The target was an Hpt domain-containing protein from Sinirhodobacter.

Target sequence: MPAPSFSGPMPAQLAKALADAREQFIRRLVPQIVEIERLQAALDEPGQLAGAIGRLAAIIHKISGVAATVGFPDLGAQAAALDLQLQRLLRTPRPRVPTGLSAMLERLMDLMEDAAFDG

Starting nanobody (VHH), numbered sequentially along the chain: EVKLVESGGGLVQPGGSLRLSCAASGRDLDIILNGWYRQTPGKQRDLVAGIFDSGRTKYGDSVKGRFTISRDNTKNTVYLQMNSLKPEDTAVYYCAARAYDRVSGESYGYWGQGTQVTVSS

A model of the two together, with the target as the first chain:
């Protein structure tokens, strides 16, 4: 796919664009912390397990794709590690929650909170 | 839609204590995150303490162990208890909140006007 030929943005314009993208990321991230906590509890409910895995995967995949770009590389790395686990579970009939998944989600929420307060 | 009013600032001697309050009012007060920030002249605004509606807290390194954030949901008020105050704690302290909007699925930030804390002999 051909990319348009143009000069890159000036340093001040780039800084503003990144600041704007960062704020938009925080706007979505803060409610996502609440949702992830709710979905973590849903993993213990037999009738809710598959739905919770799917919703967690969707949220965490989006975080993994953006976080490093807007200045949160540790959050991005944790989200990417979780995304791998969740994608594996989505491909598994009748999935079982790995014993370490809850701890990984707690670390993710801690990093999301750090990002929310830096914003 | 959310209004934040800080109180409790003032002048105090080193080693003293102050308690800041931040009262929230307005329509649809679905506040999911409260924070206290401080700013000294010529520096960026720094996180002092934060609290989520779940009770999870975070503190800046320089205040950990000396400051405590808490929330009274019945009064829609967040507090910052500041003990063992140092001259380096002198700053304007700002209350912040992020409120959830069910229609957009996003949170929006609000700031108070600030209250001066001065720690001096």
């Amino acid at each position: 796919m051909p990319a348009p030929s143009f000069s890159g943005p000036m340093p001040a314009q780039l800084a503003k664009a990144l600041a704007d993208a960062r704020e938009q990321f925080i706007r979505r991230l803060v409610p996502q912390i609440v949702e992830i906590e709710r979905l973590q509890a849903a993993l213990d409910e037999p009738g809710q397990l598959a739905g919770a895995i799917g919703r967690l995967a969707a949220i965490i995949h989006k975080i993994s794709g953006v976080a490093a770009t807007v200045g949160f590389p540790d959050l991005g790395a944790q989200a990417a590690a979780l995304d791998l686990q969740l994608q594996r579970l989505l491909r598994t009939p009748r999935p079982r929650v790995p014993t370490g998944l809850s701890a990984m989600l707690e670390r993710l929420m801690d990093l999301m909170e750090d990002a929310a307060f830096d914003g | 839609e959310v209004k934040l009013v800080e109180s409790g600032g003032g002048l105090v001697q080193p080693g003293g204590s102050l308690r800041l309050s931040c009262a929230a009012s307005g329509r649809d007060l679905d506040i999911i995150l409260n924070g206290w920030y401080r700013q000294t002249p010529g520096k960026q605004r720094d996180l002092v303490a934060g609290i989520f509606d779940s009770g999870r807290t975070k503190y800046g390194d320089s205040v950990k162990g000396r400051f405590t954030i808490s929330r009274d949901n019945t009064k829609n008020t967040v507090y910052l208890q500041m003990n063992s105050l140092k001259p380096e704690d002198t700053a304007v302290y700002y209350c912040a909140a992020r409120a959830y909007d069910r229609v957009s699925g996003e949170s929006y930030g609000y700031w108070g006007q600030g209250t001066q804390v001065t720690v001096s002999s």

All structures and effects on binding described here were computed, and none was tested by experiment.

## Phe52Ala in CDR2

Given Phe52Ala, the binder was predicted to bind the target worse. Its phenyl ring had rested against target Ile33, Glu113 and Phe117, whereas alanine only grazed Glu113. A salt bridge from binder Arg98 to target Glu23 also disappeared. In this background the lost contacts apparently went uncompensated, and the starting design remained the current lead.

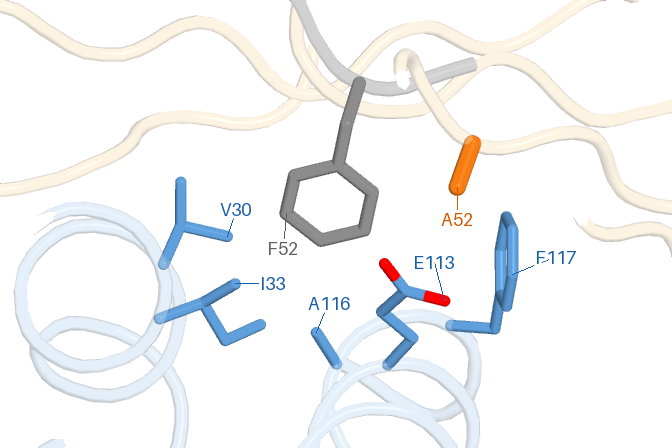
Phe52Ala, with the old side chain in gray, the new one in orange, and target Val30, Ile33, Glu113, Ala116 and Phe117 in blue. The close-ups each come from a single predicted structure, whose polar contacts are dashed; the discussion ignores those that don't recur across predictions.

## Asp53Gly in CDR2

The Asp53Gly mutant showed reduced predicted binding and was set aside. Aspartate had only brushed target Val34, and glycine made no lasting contact. Elsewhere, binder Arg56 and Arg98 lost their salt bridges to target Glu106 and Glu23, respectively. The added flexibility of glycine may have unsettled the loop.

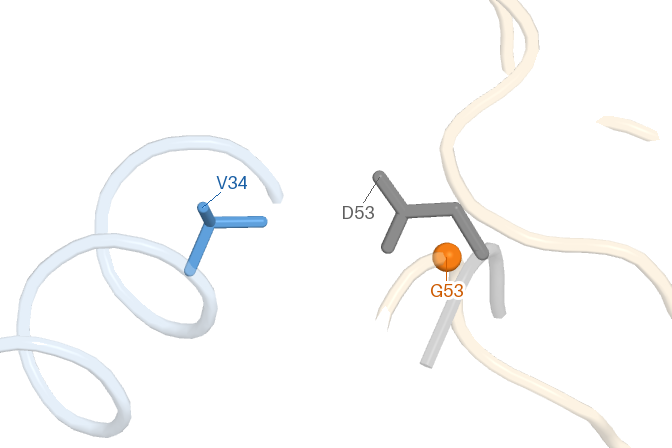
Asp53Gly beside target Val34.

## Gly109Ala in CDR3

With the binder carrying Gly109Ala, its computed affinity rose, and this mutant became the current lead. Neither residue made a persistent contact with the target, and binder Arg56 lost its packing against target Glu113, so the contacts did not explain the gain. Alanine restricts the backbone more than glycine does and may have steadied CDR3.

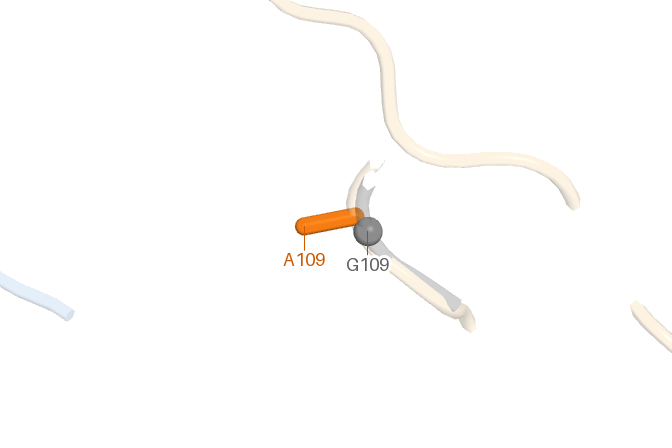
Gly109Ala, with no target residue near enough to be drawn.

## Ser107Tyr in CDR3

In the predictions, Ser107Tyr performed far worse than the current lead. Serine had hydrogen-bonded to the backbone of target Arg27 while lying against Val30 and Pro31. Tyrosine kept the packing but not the hydrogen bonding, and binder Leu33 and Arg98 both lost contact with target Val30. The large ring probably crowded this part of the interface.

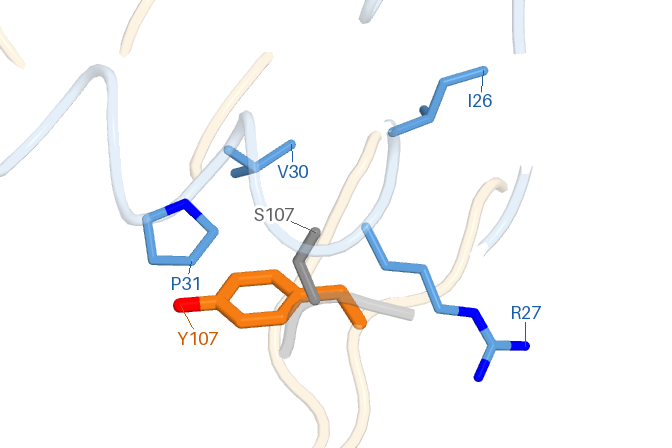
Ser107Tyr near target Ile26, Arg27, Val30 and Pro31.

## Ile32Val in CDR1

Following Ile32Val, the binder was expected to bind much more weakly. Isoleucine had covered target Val30 and Pro31, while the shorter valine met Val30 and Val34. Binder Leu33 and Arg98 came away from target Val30, and binder Ser54 lost a hydrogen bond to target Glu37. A single methylene group thus seemed to support the fit of its neighbors, and isoleucine was retained.

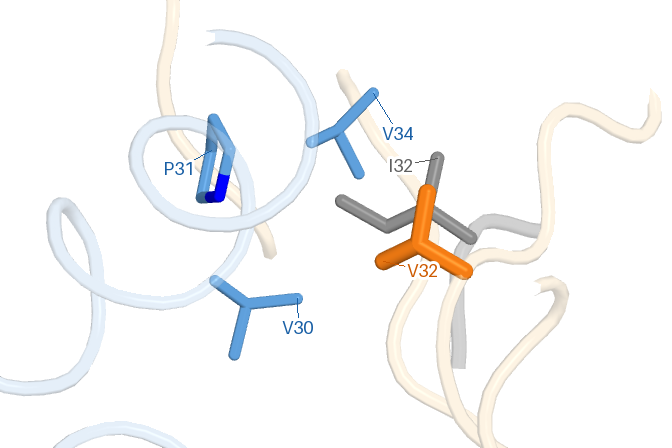
Ile32Val with target Val30, Pro31 and Val34.

## Phe52Ala alongside Ala109

When the binder containing Ala109 was given Phe52Ala, it was predicted to bind better, and the double mutant became the current lead. Alanine gave up the ring's contacts with target Ile33 and Phe117 but stayed against Glu113. Binder Leu33 now also reached target Glu113, and binder Arg56 hydrogen-bonded to the backbone of target Asp110.

These gains perhaps outweighed the costs, which included the loss of binder Ser54's hydrogen bond to target Glu37 and the approach of binder Asp53 to that same acid. Since the substitution had been unfavorable in the starting design, its effect evidently depended on the surrounding sequence.

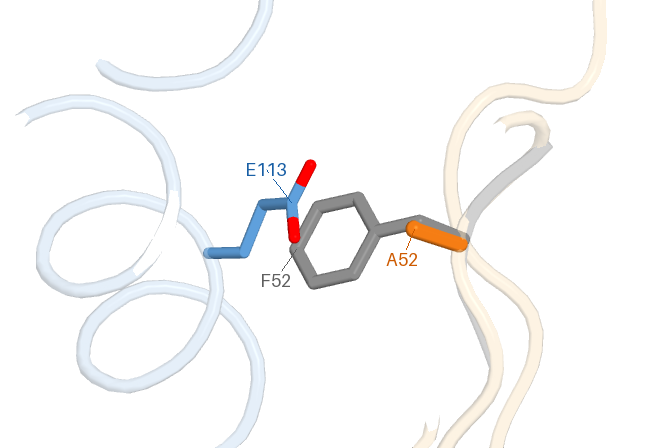
Phe52Ala beside target Glu113, with the previous binder superimposed on the new pose.

## Ser107Trp in CDR3

The Ser107Trp mutant showed reduced binding in the model and was not kept. Tryptophan preserved the hydrogen bond to the backbone of target Arg27 and the contact with Pro31, but leaned on Arg27 in place of Val30. Binder Arg98 gained a hydrogen bond to the backbone of target Gly119. With hydrogen bonding intact, bulk was the likelier problem.

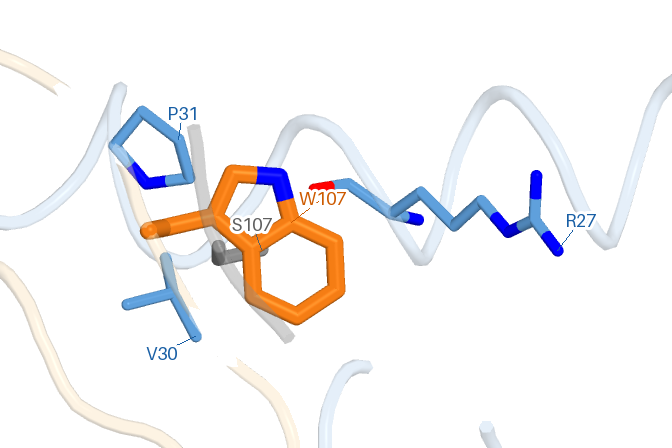
Ser107Trp with target Arg27, Val30 and Pro31.

## Ser107Ile in CDR3

With Ser107Ile in place, predicted affinity fell sharply. Isoleucine still touched target Val30 and Pro31 but made no hydrogen bond to Arg27. Farther away, binder Leu33 left target Glu113, and binder Arg56 lost its bond to the backbone of target Asp110. A branched side chain was probably hard to accommodate so near the target helix.

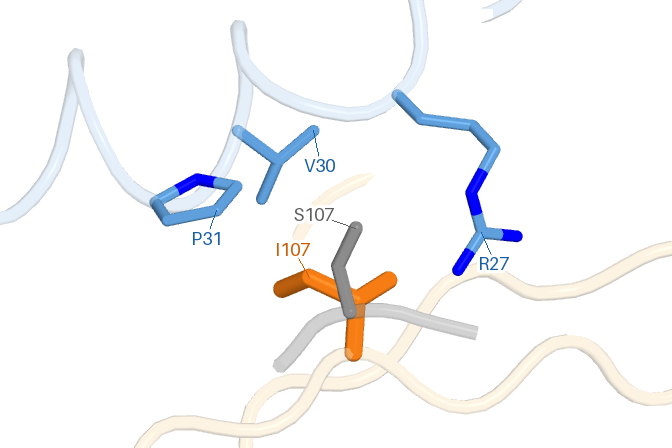
Ser107Ile near target Arg27, Val30 and Pro31.

## Gly105Met in CDR3

The Gly105Met mutant was computed to perform far worse than the current lead. Glycine and methionine alike only skimmed target Pro31, so direct contacts offered little explanation. Binder Leu33 lost target Glu113, and binder Arg56 lost its hydrogen bond to the backbone of target Asp110 while gaining a salt bridge to target Glu37. The loop may have needed a conformation most accessible to glycine.

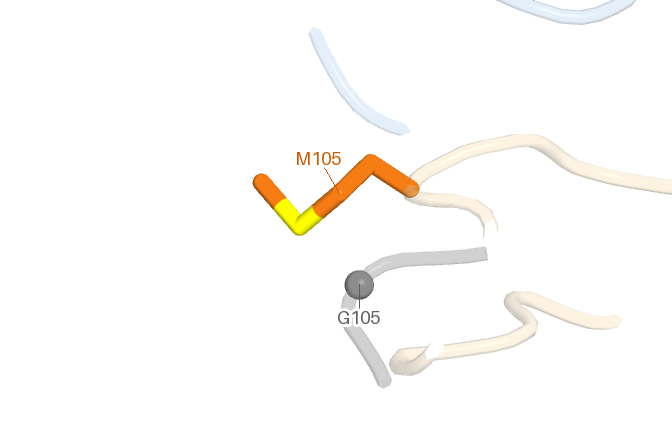
Gly105Met, with no target residue within drawing range.

## Arg98Pro in CDR3

After Arg98Pro, modeled binding was far weaker. Proline touched target Val30 as arginine had, but binder Tyr100 lost target Val34, and binder Ser107 lost target Val30 and Pro31. Proline constrains the backbone and lacks an amide hydrogen, so it plausibly distorted the loop that followed it.

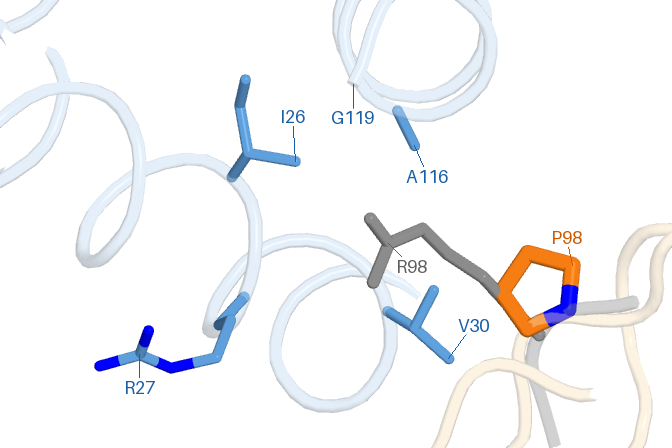
Arg98Pro among target Ile26, Arg27, Val30, Ala116 and Gly119.

## Ser107Gly in CDR3

Given Ser107Gly, the binder was expected to bind better, and the substitution joined Phe52Ala + Gly109Ala in the current lead. Glycine surrendered serine's hydrogen bond to target Arg27 and its packing against Val30, keeping only a glancing contact with Pro31. The contacts therefore did not account for the improvement. Taken with the tyrosine, tryptophan and isoleucine mutants, it suggested that small size or backbone freedom mattered more here than the hydrogen bond.

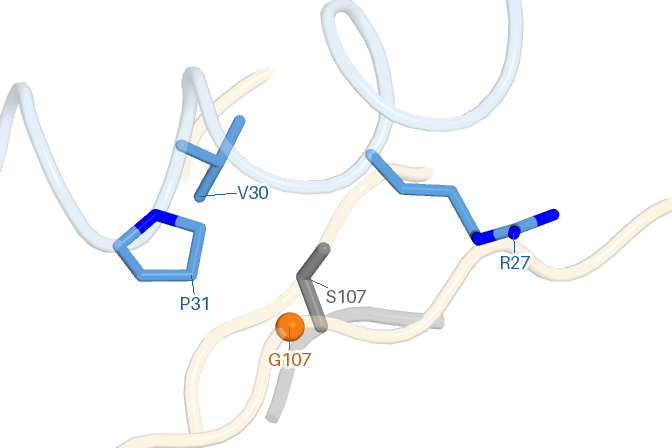
Ser107Gly beside target Arg27, Val30 and Pro31.

## Lys58Tyr in CDR2

The Lys58Tyr mutant showed lower predicted binding. Lysine had lain along target Asp114 and Phe117 and formed a salt bridge with Asp118. Tyrosine kept that packing and added hydrogen bonds to target Glu113 and the Asp110 backbone, but could not replace the ion pair. Binder Arg56 also lost its salt bridges to target Glu113 and Asp114. This acidic surface appeared to prefer a cation, and lysine stayed.

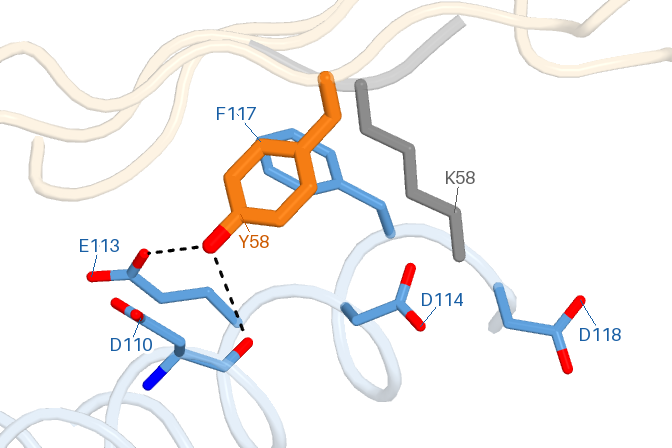
Lys58Tyr with target Asp110, Glu113, Asp114, Phe117 and Asp118.

## Arg98Leu in CDR3

When the binder carried Arg98Leu, its computed affinity fell. Arginine had touched target Val30 and hydrogen-bonded to the backbone of Ala116. Leucine nestled among target Val30, Glu113, Ala116 and Phe117, but the binder moved on the target. Binder Leu33 lost target Val30, Leu47 lost target Phe117, and Tyr37 lost its bond to the Phe117 backbone. The new local packing seemed to come at the expense of the wider fit.

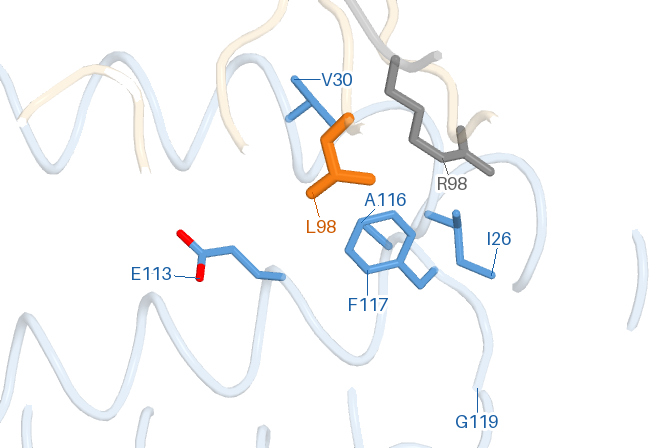
Arg98Leu among target Val30, Glu113, Ala116 and Phe117.

## Tyr100Asp in CDR3

The Tyr100Asp mutant was predicted to perform about on par with the current lead and was not adopted. Aspartate kept tyrosine's contact with target Pro31 but not with Val34. Binder Leu33 lost packing against target Val30 and Glu113, while binder Lys58 gained a salt bridge and a hydrogen bond to target Asp110. Gains and losses may have roughly canceled.

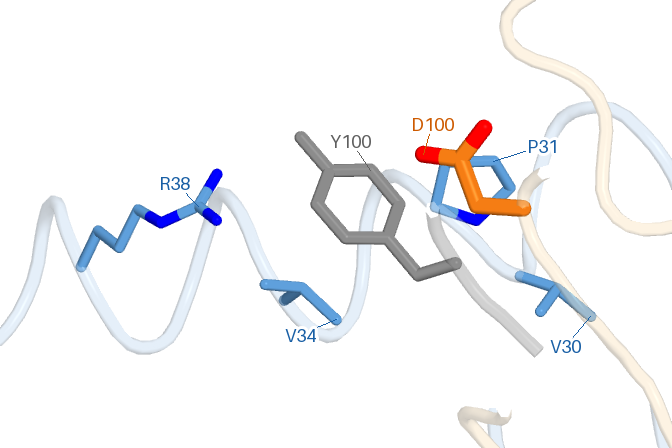
Tyr100Asp near target Val30, Pro31, Val34 and Arg38.

## Arg98Asp in CDR3

Following Arg98Asp, the binder was expected to bind about as strongly as before, and the current lead stood. Aspartate maintained contact with target Val30 but lost the hydrogen bond to the Ala116 backbone, with no changes elsewhere. Neither that bond nor the positive charge appeared essential.

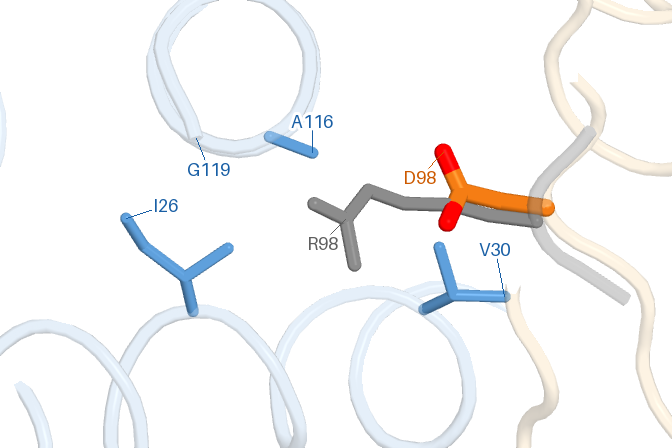
Arg98Asp with target Ile26, Val30, Ala116 and Gly119.

## Arg98Ile in CDR3

Given Arg98Ile, the binder was predicted to bind far worse. Isoleucine contacted target Val30 and Phe117 without arginine's bond to Ala116. As with leucine, the binder changed position, breaking Leu33's contact with target Val30, Leu47's with target Phe117, and Tyr37's hydrogen bond to the Phe117 backbone. Because aspartate had been tolerated, the likelier cause was a hydrophobic side chain drawing the binder into a poorer arrangement.

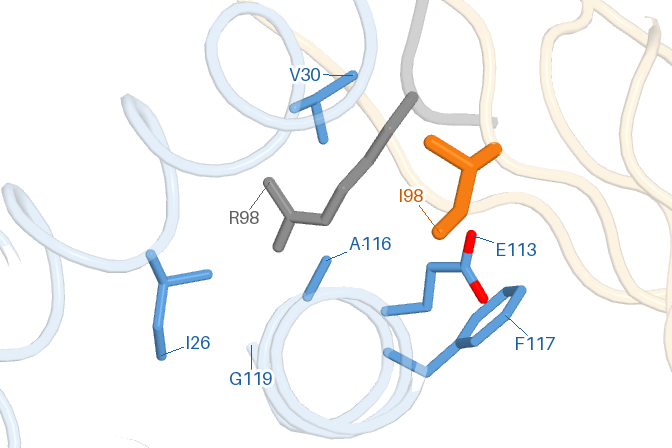
Arg98Ile among target Val30, Glu113, Ala116 and Phe117.

## Arg56Leu in CDR2

The Arg56Leu mutant showed diminished binding in the model. Arginine had formed salt bridges with target Asp110, Glu113 and Asp114 and a hydrogen bond to the Asp110 backbone. Leucine lay against the same acids but could not pair with their charges. A new salt bridge from binder Lys58 to target Asp114, among other gains, apparently did not make up the difference.

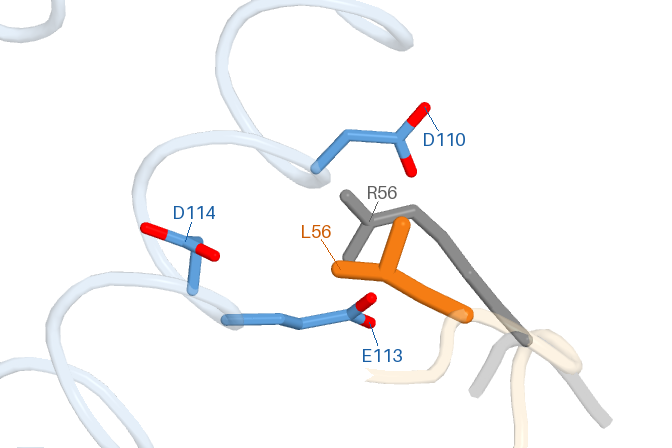
Arg56Leu beside target Asp110, Glu113 and Asp114.

## Ser54Asp in CDR2

With the binder carrying Ser54Asp, its expected affinity declined. Serine had made only marginal contact with target Glu113, and aspartate placed a negative charge near that carboxylate. No other contacts changed, leaving electrostatic repulsion as the simplest interpretation.

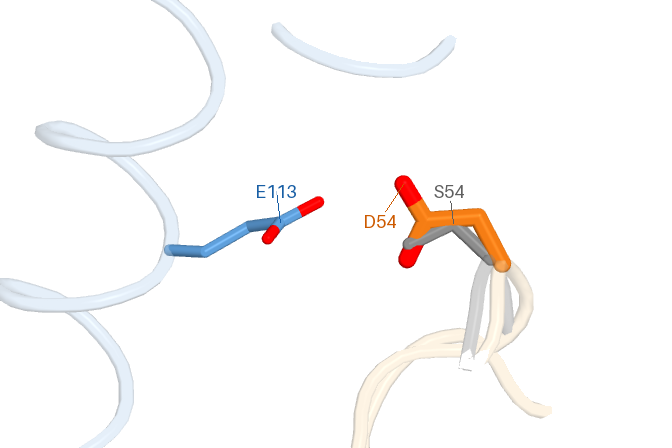
Ser54Asp near target Glu113.

## Ile51Val in CDR2

In the predictions, Ile51Val performed about as well as the current lead, which was retained. Both isoleucine and valine lay at the very edge of contact with target Phe117, so shortening the side chain probably removed little that the interface used.

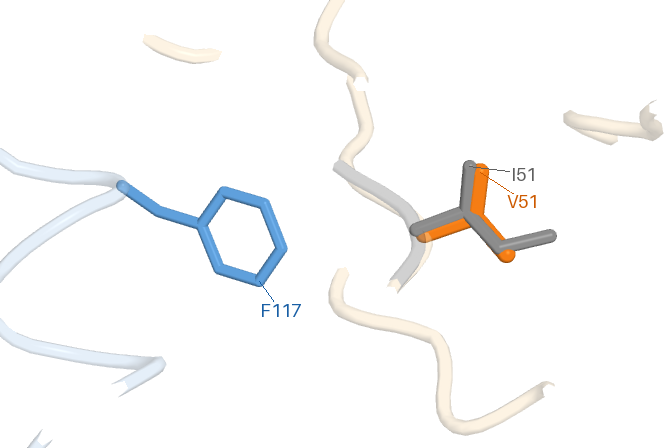
Ile51Val with target Phe117.

## The final design and the target's preferences

The best design overall was Phe52Ala + Ser107Gly + Gly109Ala. It was predicted to bind far better than the starting nanobody, and its interface was modeled with confidence.

Final sequence: EVKLVESGGGLVQPGGSLRLSCAASGRDLDIILNGWYRQTPGKQRDLVAGIADSGRTKYGDSVKGRFTISRDNTKNTVYLQMNSLKPEDTAVYYCAARAYDRVSGEGYAYWGQGTQVTVSS

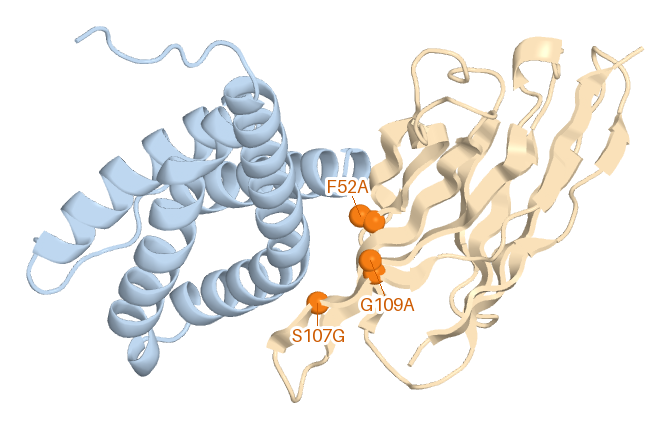
The final complex, with the target in pale blue, the binder in pale orange, and the side chains that differ from the start as orange spheres.

The predictions favored a binder that matched two kinds of helical surface. The first was nonpolar. Binder Ile32, Leu33, Arg98 and Tyr100 together covered target Val30, Pro31 and Val34, while Leu33, Lys58 and framework Leu47 met target Phe117, whose backbone accepted a hydrogen bond from framework Tyr37. Isoleucine was strongly preferred to valine at binder position 32, whereas position 100 tolerated aspartate. Position 98 accepted a side chain of either charge but fared poorly with leucine, isoleucine or proline.

The second surface was acidic, comprising target Asp110, Glu113, Asp114 and Asp118. Here the predictions favored the long, cationic side chains of binder Arg56 and Lys58. They disfavored the neutral replacements tried, even when these packed well, and also an added acid at binder position 54.

Around these contacts, the predictions favored small binder residues: glycine at 105 and 107, alanine at 109 and, once Ala109 was present, alanine at 52. They argued against bulk at 105 or 107, against glycine in place of Asp53, and against extra hydrophobic contact gained by displacing the binder from its seat on target Val30 and Phe117.